The starting design is a 115-residue nanobody set against the small ribosomal subunit protein eS24 from Nitrososphaerota, or possibly one domain of it. All structures and outcomes here are computed predictions, not measurements.

Target sequence: MLLADLSIVSEFYNKLFRRRDVRMLVDYDGATPKKAELLRLIAEYLKVSEDRIAIVKVENLFGQHRLSVHCHVYDTVEDLKKYERKYVLRRQGVEVSGKAGQALGKVQA

Starting nanobody: QVQLQESGGGLVQAGGSLRLSCAASGSISSNGVVTWYRQAPGKQREWVATMEGYDKTNYASSVEGRFTLSRDNAKNTVYLQMNSLKPEDTAVYYCNLLQGRRQYWGQGTQVTVSS

Modelled complex:
């Protein structure tokens, strides 16, 4: 189990996409956490299912053993699949089907 | 090891003000992150405000414009000035410090805002 501590540094509810836009800091020990590990840690911290979370950006704060993570926490899994960019969903291993996913690309620009 | 102690809570009428203090037993580093959370009975803990380092502040939309963070490095203390208080602000307020790859929590201070 990766040892890490998390704190929220900003949060905004985006009514257009039915999601929380959250920036977090993650302090870690040892090796830099992989995105799958971050997803589990964030979900556990926020008490939200992993399938409602998209990790959008991870920035390593060099020399501090600290990551700055921007994530989207959707109200439902259906909202995540509807609104999130397909590239982000595929990177997390979320099945993205058919023609519904095409609309996501137009909104993310 | 750092210990945190919140103070400044109490009972106040709606529209009033309180200043919460989060006093650390040691130095708060230049990359220390001090966060206030609050929790009302039966609800999940809610993020309120964060001070990143000396001067980066962010506030939850429900408190922005009413609450202000400040820091007194000589006293190793972060303050949360709460103005125009509403009954919805009633909660136990917790201070958290993220520093040196560890989190430190205070025990909380009760804020009660009556109509």
């Amino acid at each position: 189990m990766l040892l890490a501590d998390l704190s929220i540094v900003s949060e905004f509810y985006n009514k257009l996409f039915r999601r929380r836009d959250v920036r977090m800091l993650v302090d870690y020990d040892g090796a830099t956490p992989k995105k799958a590990e971050l997803l589990r840690l964030i979900a556990e911290y926020l008490k939200v299912s992993e399938d409602r979370i998209a990790i959008v950006k991870v920035e390593n704060l060099f020399g501090q053993h600290r990551l700055s993570v921007h994530c989207h926490v959707y109200d439902t899994v259906e909202d995540l699949k509807k609104y999130e960019r397909k590239y982000v969903l595929r990177r997390q291993g979320v099945e993205v089907s058919g023609k519904a996913g095409q609309a996501l690309g137009k909104v993310q620009a | 090891q750092v210990q945190l102690q919140e103070s400044g809570g109490g009972l106040v009428q709606a529209g009033g003000s309180l200043r919460l203090s989060c006093a650390a037993s040691g130095s708060i580093s230049s990359n220390g992150v001090v966060t206030w959370y609050r929790q009302a009975p039966g609800k999940q803990r809610e993020w309120v405000a964060t001070m990143e380092g000396y001067d980066k502040t962010n506030y939850a939309s429900s408190v922005e414009g009413r609450f202000t963070l400040s820091r007194d490095n000589a006293k190793n203390t972060v303050y949360l000035q709460m103005n125009s208080l509403k009954p919805e602000d009633t909660a136990v307020y917790y201070c958290n410090l993220l520093q040196g790859r560890r989190q430190y929590w205070g025990q909380g201070t009760q804020v009660t805002v009556s109509s």

Numbering is sequential along each chain and follows no antibody scheme. The nanobody lies along the target strand from Asp5 to Glu11. Its Tyr37, Thr50, Asn58 and Gln103 hydrogen-bond to that strand's backbone, while Trp47 rests on the stretch from Ile8 to Glu11. In CDR3, binder Leu98 sits against target Asp5, Ser7 and Asp27, and binder Arg101 pairs with target Asp29. Binder Glu52 forms a salt bridge with target Arg23, and binder Asn31 reaches target Gln64 and Arg66.

Each mutant is built on and compared with the baseline, the best design up to that point. Substitutions are always in the nanobody.

## Mutant 1

Asn31→Trp/Val33→Trp/Thr50→Val/Leu98→Glu is predicted to bind far worse than the start, and no reliable pose emerges. Valine lacks the hydroxyl that Thr50 offers to the backbone of target Ile8, and glutamate would put negative charge beside target Asp5 and Asp27. The tryptophans may also crowd CDR1 against the target. Any of these could be responsible.

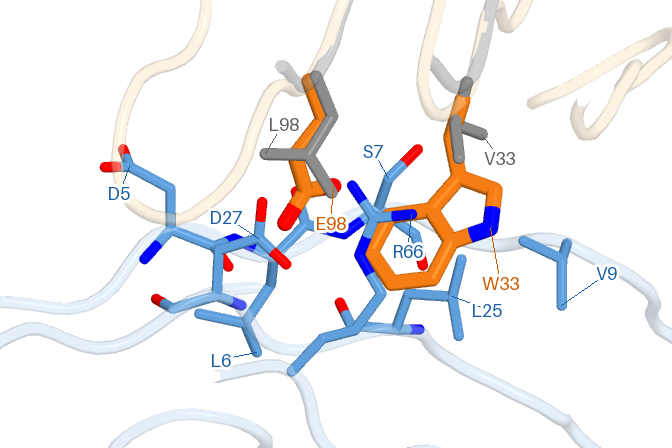
Val33→Trp and Leu98→Glu laid onto the baseline pose near target Asp5, Leu25 and Asp27, with old side chains gray, new ones orange and target residues blue. These views use one predicted model apiece and draw its polar contacts as dashes; a bond that most other predictions lack is treated as absent in the text.

## Mutant 2

Asn31→His leaves the score about level, so Asn31 stays. Like asparagine, histidine hydrogen-bonds to target Gln64, lies against it and keeps the backbone bond to target Arg66. This CDR1 position seems to accept either polar side chain.

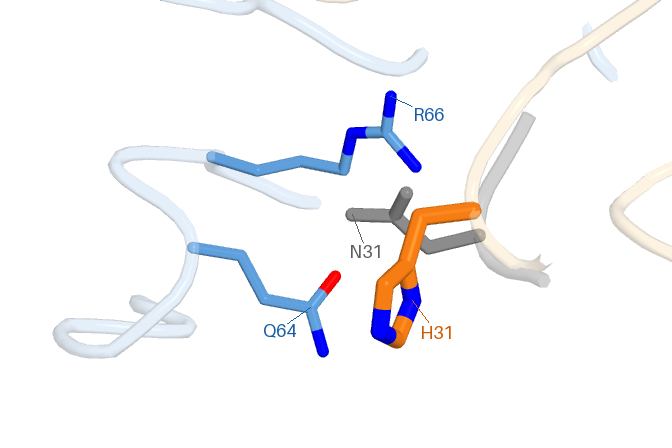
Asn31→His with target Gln64 and Arg66.

## Mutant 3

Thr50→Ile/Glu52→Thr/Leu98→Phe/Gln103→Glu is far inferior by the score and yields no trustworthy complex. It removes the hydroxyl facing the backbone of target Ile8 and the charge that pairs with target Arg23. It also enlarges position 98 and places an acid by target Asp5, so the cause cannot be narrowed to one substitution.

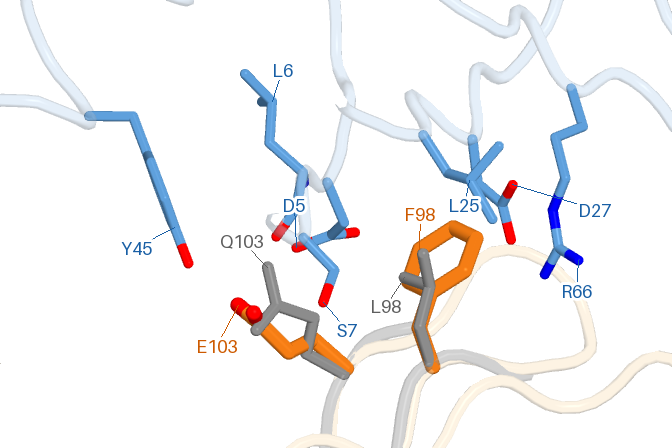
Leu98→Phe and Gln103→Glu overlaid on the baseline pose, with target Asp5, Leu6, Leu25 and Asp27.

## Mutant 4

Tyr54→Glu/Arg101→Gly is predicted to bind better and becomes the baseline. Position 54 in CDR2 has no lasting target contact in either form. Glycine gives up the salt bridge to target Asp29 and the packing on His65, and only grazes Asp5 and Asp27.

Elsewhere, binder Tyr37 gains a hydrogen bond to target Ser7 and binder Gln103 a backbone bond to target Asp5, while binder Val33 eases off target Leu25. The nanobody may be settling more closely along the strand, but neither substitution can be credited alone.

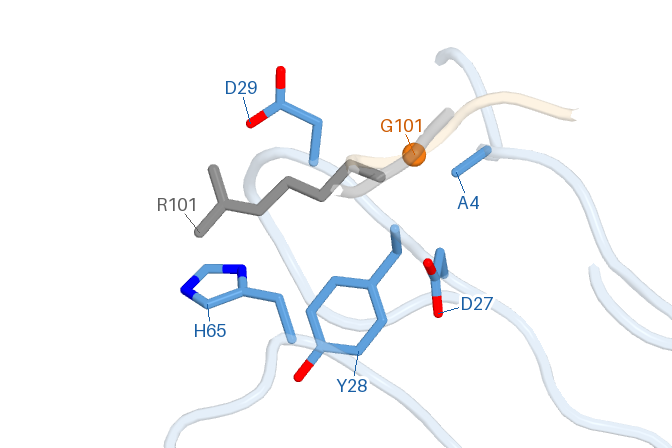
Arg101→Gly with target Asp27, Asp29 and His65.

## Mutant 5

With Asn58→Tyr/Leu98→Arg, predicted binding is far worse and the pose becomes uncertain. Asn58 in CDR2 hydrogen-bonds to the backbone of target Val9, a link that the longer tyrosine is unlikely to reproduce. Leu98 now nestles among target Asp5, Leu6, Ser7, Leu25 and Asp27. Arginine complements the acids in charge but may fit poorly between them.

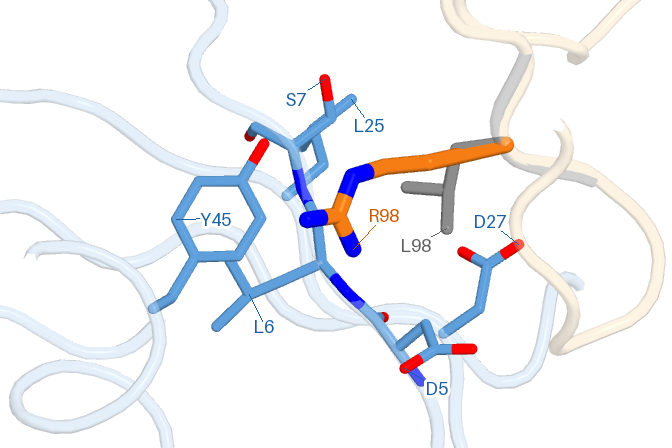
Leu98→Arg placed on the baseline pose among target Asp5, Ser7, Leu25 and Asp27.

## Mutant 6

Asn31→Ala/Glu52→Ser/Leu98→Asp/Gly101→Ala proves far inferior by the score, with no dependable placement on the target. The side chains that bond to target Gln64 and Arg23 are both cut short. Aspartate at 98 would trade nonpolar contact with target Leu25 for likely repulsion from Asp5 and Asp27, a plausible but unisolated cause.

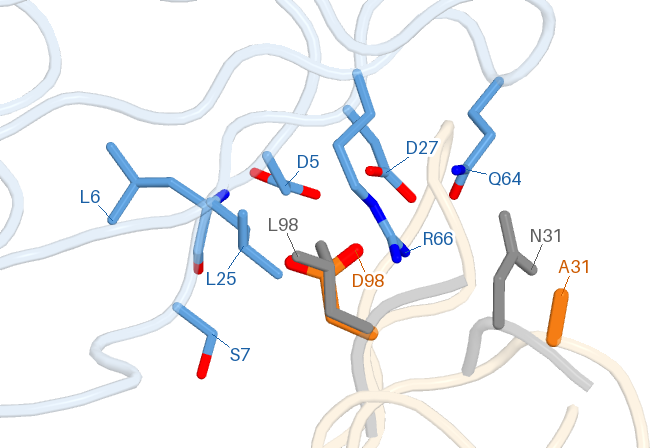
Leu98→Asp and Asn31→Ala overlaid on the baseline pose, with target Asp5, Asp27, Gln64 and Arg66.

## Mutant 7

Gln103→Gly is predicted to bind far better, and it is carried forward. This CDR3 glutamine packed on target Asp5 and hydrogen-bonded to the backbone of Leu6. Glycine keeps only its own backbone bond to Asp5.

The gains appear in the framework, where binder Tyr37 now packs on target Ile8 and Tyr45, and binder Trp105 also settles against Tyr45. The likely reading is that the glutamine held these aromatic rings away from the target. A side chain can make reasonable contacts of its own and still obstruct a better fit.

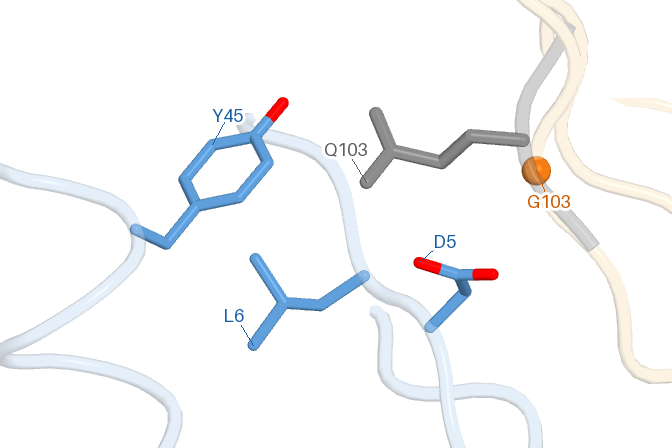
Gln103→Gly with target Asp5, Leu6 and Tyr45.

## Mutant 8

Gly100→Asp/Gly101→Arg scores about the same as the baseline and is not adopted. The restored arginine recovers its salt bridge with target Asp29 and its packing on His65, while Asp100, like the glycine before it, only brushes target Asp27. Binder Glu52 gains contact with target Val9, and binder Thr35 loses its bond to the Ile8 backbone. The salt bridge may be worth little because exposed charges are already well served by water.

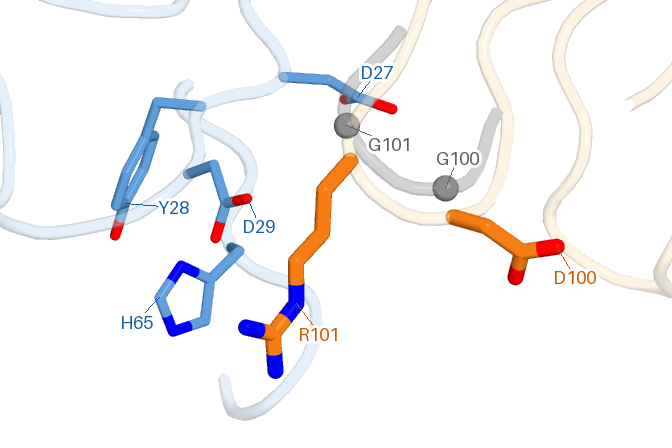
Gly100→Asp and Gly101→Arg with target Asp27, Asp29 and His65.

## Mutant 9

For Asn31→Ile/Val33→Lys/Asn96→Thr/Gly100→Leu, the prediction is far worse binding, without a credible pose. Isoleucine cannot make the side-chain hydrogen bond to target Gln64, and Lys33 would bring positive charge near target Val9, Leu25 and Arg66. Positions 96 and 100 have only marginal contacts, though changing them could reshape CDR3. The effects cannot be separated.

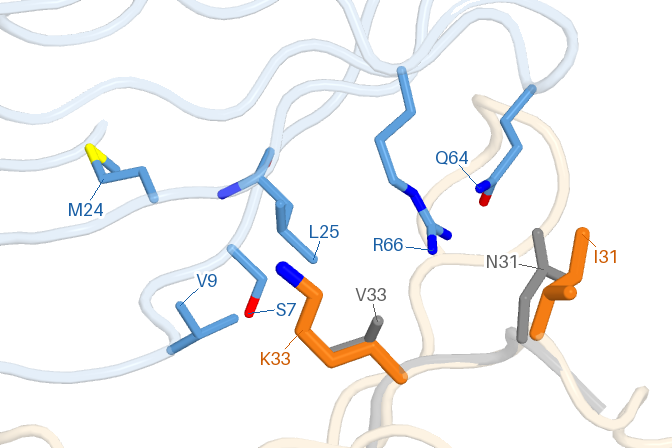
Val33→Lys and Asn31→Ile laid onto the baseline pose, with target Val9, Leu25, Gln64 and Arg66.

## Mutant 10

Thr35→Ala makes no appreciable difference to the score, and the baseline stands. This CDR1 threonine hydrogen-bonds to target Ser7 and the Ile8 backbone, whereas alanine scarcely reaches either. Binder Asn96 picks up a hydrogen bond to Ser7, which may compensate.

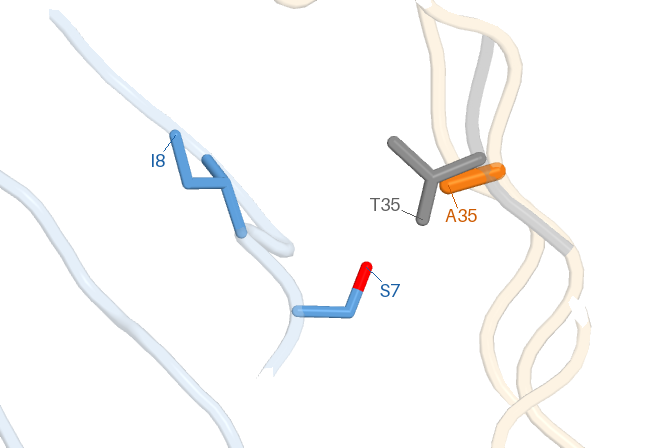
Thr35→Ala with target Ser7 and Ile8.

## Mutant 11

Glu52→Phe is predicted to bind about as well as the baseline and is not kept. The salt bridge with target Arg23 and the contact with Leu25 give way to ring packing on Val9. Binder Lys56 no longer sits close to the like-charged Arg23, but binder Thr35 loses its bond to the Ile8 backbone. Nonpolar packing appears to be a fair exchange for the charge pair here.

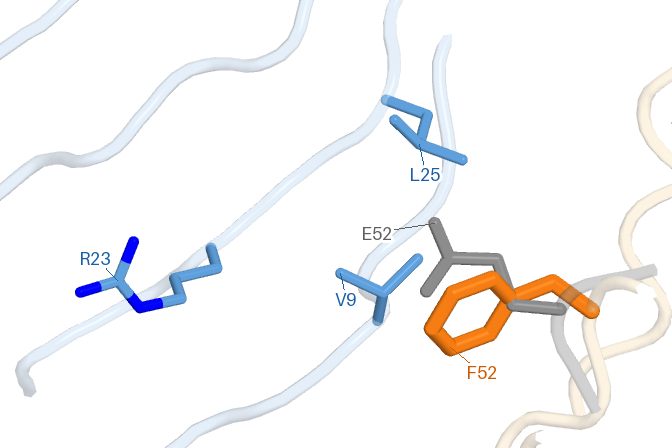
Glu52→Phe with target Val9, Arg23 and Leu25.

## Mutant 12

Leu98→Lys, on its own, is far inferior by the score. Lysine packs on the same target residues as leucine and even adds a salt bridge with Asp27. However, its backbone no longer bonds to target Arg66, binder Thr35 loses its bonds to target Ser7 and Ile8, and binder Tyr37 loses its bond to Ser7.

The long, charged side chain seems to disturb the fit along the strand. Despite the flanking acids, this spot apparently favors leucine's shape and nonpolar surface, which fits the earlier mutants that replaced it.

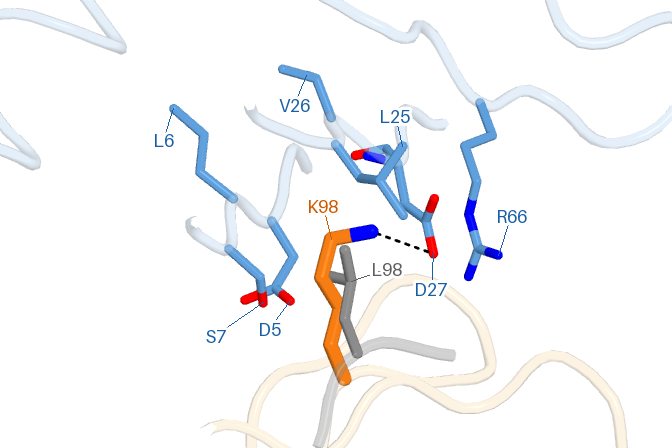
Leu98→Lys among target Asp5, Ser7, Leu25, Asp27 and Arg66.

## Mutant 13

Thr35→Asp/Thr50→Phe is expected to bind far worse, and its pose is unresolved. Both threonines hydrogen-bond to the backbone of target Ile8. Since alanine is tolerated at 35, losing that hydroxyl is unlikely to be the whole explanation. Burying an acid there could be costly, as could forcing a ring into the place where Thr50 meets target Val9.

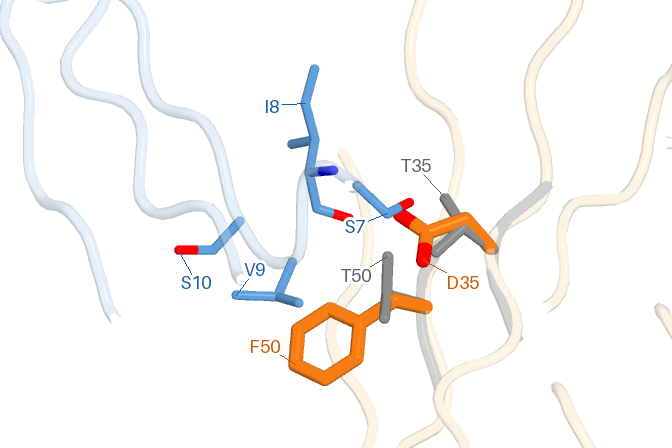
Thr35→Asp and Thr50→Phe overlaid on the baseline pose, with target Ser7, Ile8, Val9 and Ser10.

## Mutant 14

The score puts Asn31→Tyr/Glu52→Asp/Leu98→Phe/Arg102→Asn far below the baseline, and no convincing complex forms. Tyrosine adds bulk by target Gln64, aspartate shortens the reach to target Arg23, and Asn102 removes a positive charge lying loosely near target Asp5 and Asp27. Phenylalanine at 98 is again a suspect, suggesting that nonpolar character is not enough, but it is never tested alone.

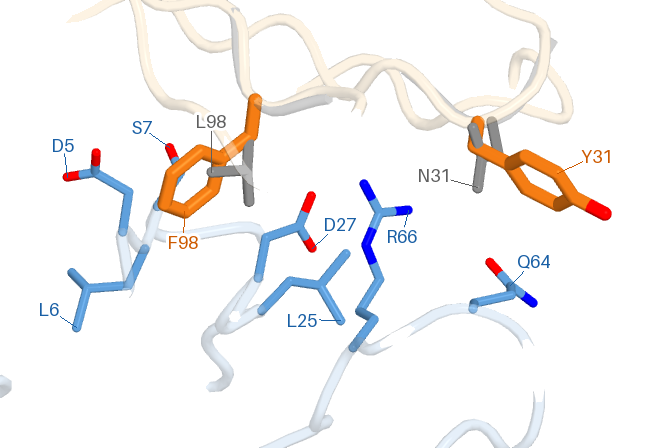
Leu98→Phe and Asn31→Tyr placed on the baseline pose, with target Leu25, Asp27, Gln64 and Arg66.

## Mutant 15

Thr35→Ala/Glu52→Tyr/Gly100→Asp/Gly101→Arg is superior by the score and takes over as the baseline. Ala35 again leaves target Ser7 to binder Asn96. Tyr52 packs on target Val9 in place of the Arg23 salt bridge, and binder Lys56 is no longer close to Arg23. Arg101 regains target Asp29 and His65 and adds a backbone bond to Asp27, which Asp100 only skims. Binder Gln44 gains a bond to the backbone of target Lys47, while binder Asn31 loses its bond to target Gln64.

The same or similar changes were neutral in mutants 8, 10 and 11. The gain may come from combining them or from tyrosine itself, and the contacts do not settle which.

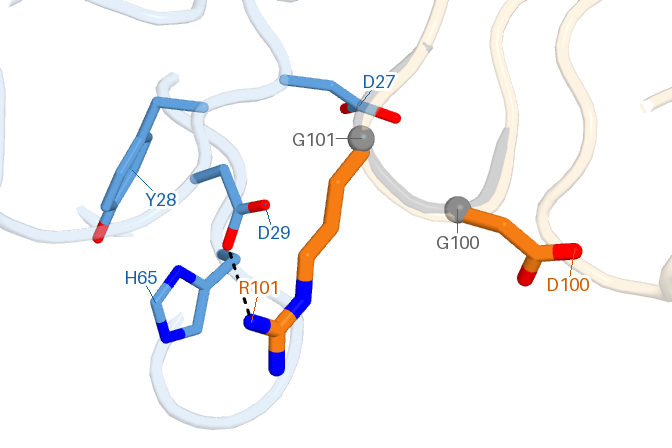
Gly100→Asp and Gly101→Arg with target Asp27, Tyr28, Asp29 and His65.

## Mutant 16

Thr50→Trp/Asn58→Ile/Leu98→Ile/Gly103→Lys is predicted to bind far worse, with no well-defined pose. It replaces the polar groups that bond to the backbone of target Ile8 and Val9, and moves the branch point of the side chain at 98. It also refills the space by target Asp5 whose clearing helped in mutant 7. Each is a plausible cost.

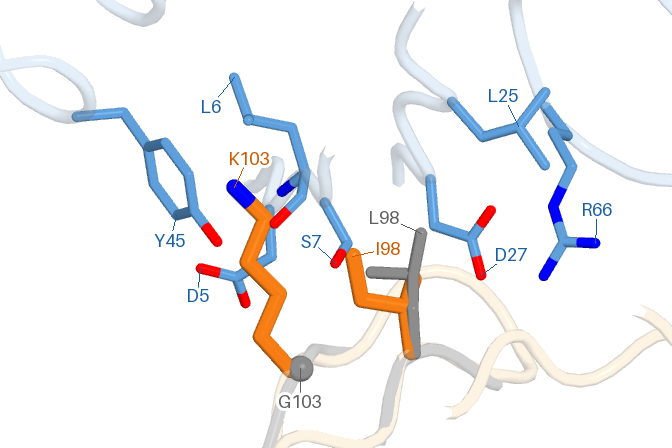
Leu98→Ile and Gly103→Lys laid onto the baseline pose, with target Asp5, Leu6, Leu25 and Tyr45.

## Mutant 17

Ala35→Thr/Asn96→Asp is far inferior by the score and cannot be placed reliably on the target. Threonine at 35 served in earlier baselines, so suspicion falls on Asp96, although it is not isolated. It would replace the neutral amide that bonds to target Ser7 with a charge that is probably hard to shield from water without penalty.

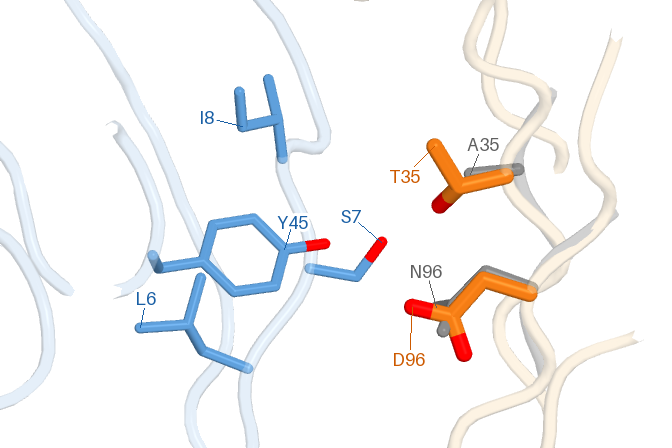
Ala35→Thr and Asn96→Asp overlaid on the baseline pose, with target Leu6, Ser7, Ile8 and Tyr45.

## The final design and what the target favors

Mutant 15 is the best design overall and is predicted to bind far better than the start, with a confidently modelled interface. Its net changes are Thr35→Ala/Glu52→Tyr/Tyr54→Glu/Gly100→Asp/Gln103→Gly, with Arg101 removed and later restored.

Final nanobody: QVQLQESGGGLVQAGGSLRLSCAASGSISSNGVVAWYRQAPGKQREWVATMYGEDKTNYASSVEGRFTLSRDNAKNTVYLQMNSLKPEDTAVYYCNLLQDRRGYWGQGTQVTVSS

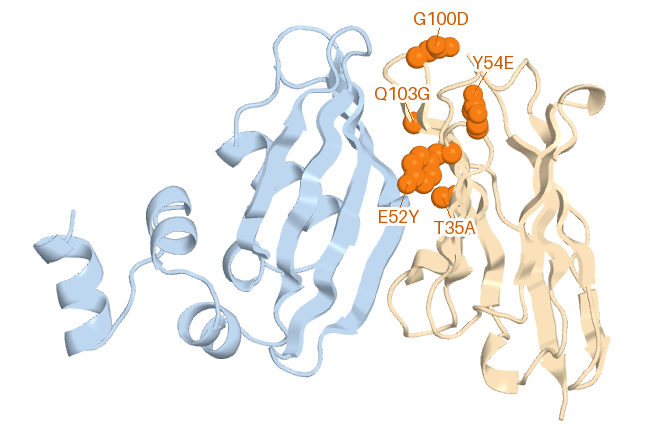
The whole final complex, with the target pale blue, the nanobody pale orange and the side chains that differ from the start as orange spheres.

The predictions favor a close fit along the target strand from Asp5 to Glu11. Binder Tyr37 and Trp47 supply aromatic packing and hydrogen bonds there, while the small, neutral polar side chains of Thr50, Asn58 and Asn96 meet the backbone of Ile8 and Val9 and the side chain of Ser7. Every mutant that replaces one of those three fares far worse, though always alongside other substitutions.

The clearest preferences are in CDR3. Leucine is favored at 98, between the strand and target Leu25 and Asp27, and no replacement tried scores well. Glycine is favored at 103, apparently letting the framework close in on target Ile8 and Tyr45.

Other positions are more forgiving: 31 accepts asparagine or histidine, 35 threonine or alanine, 52 glutamate or an aromatic ring against target Val9, and 101 glycine or arginine. The predictions argue against charge at 98 and, less directly, against acids at 35 and 96 and bulk at 50, 58 and 103. They give no support to gaining a salt bridge at the expense of the fit along the strand.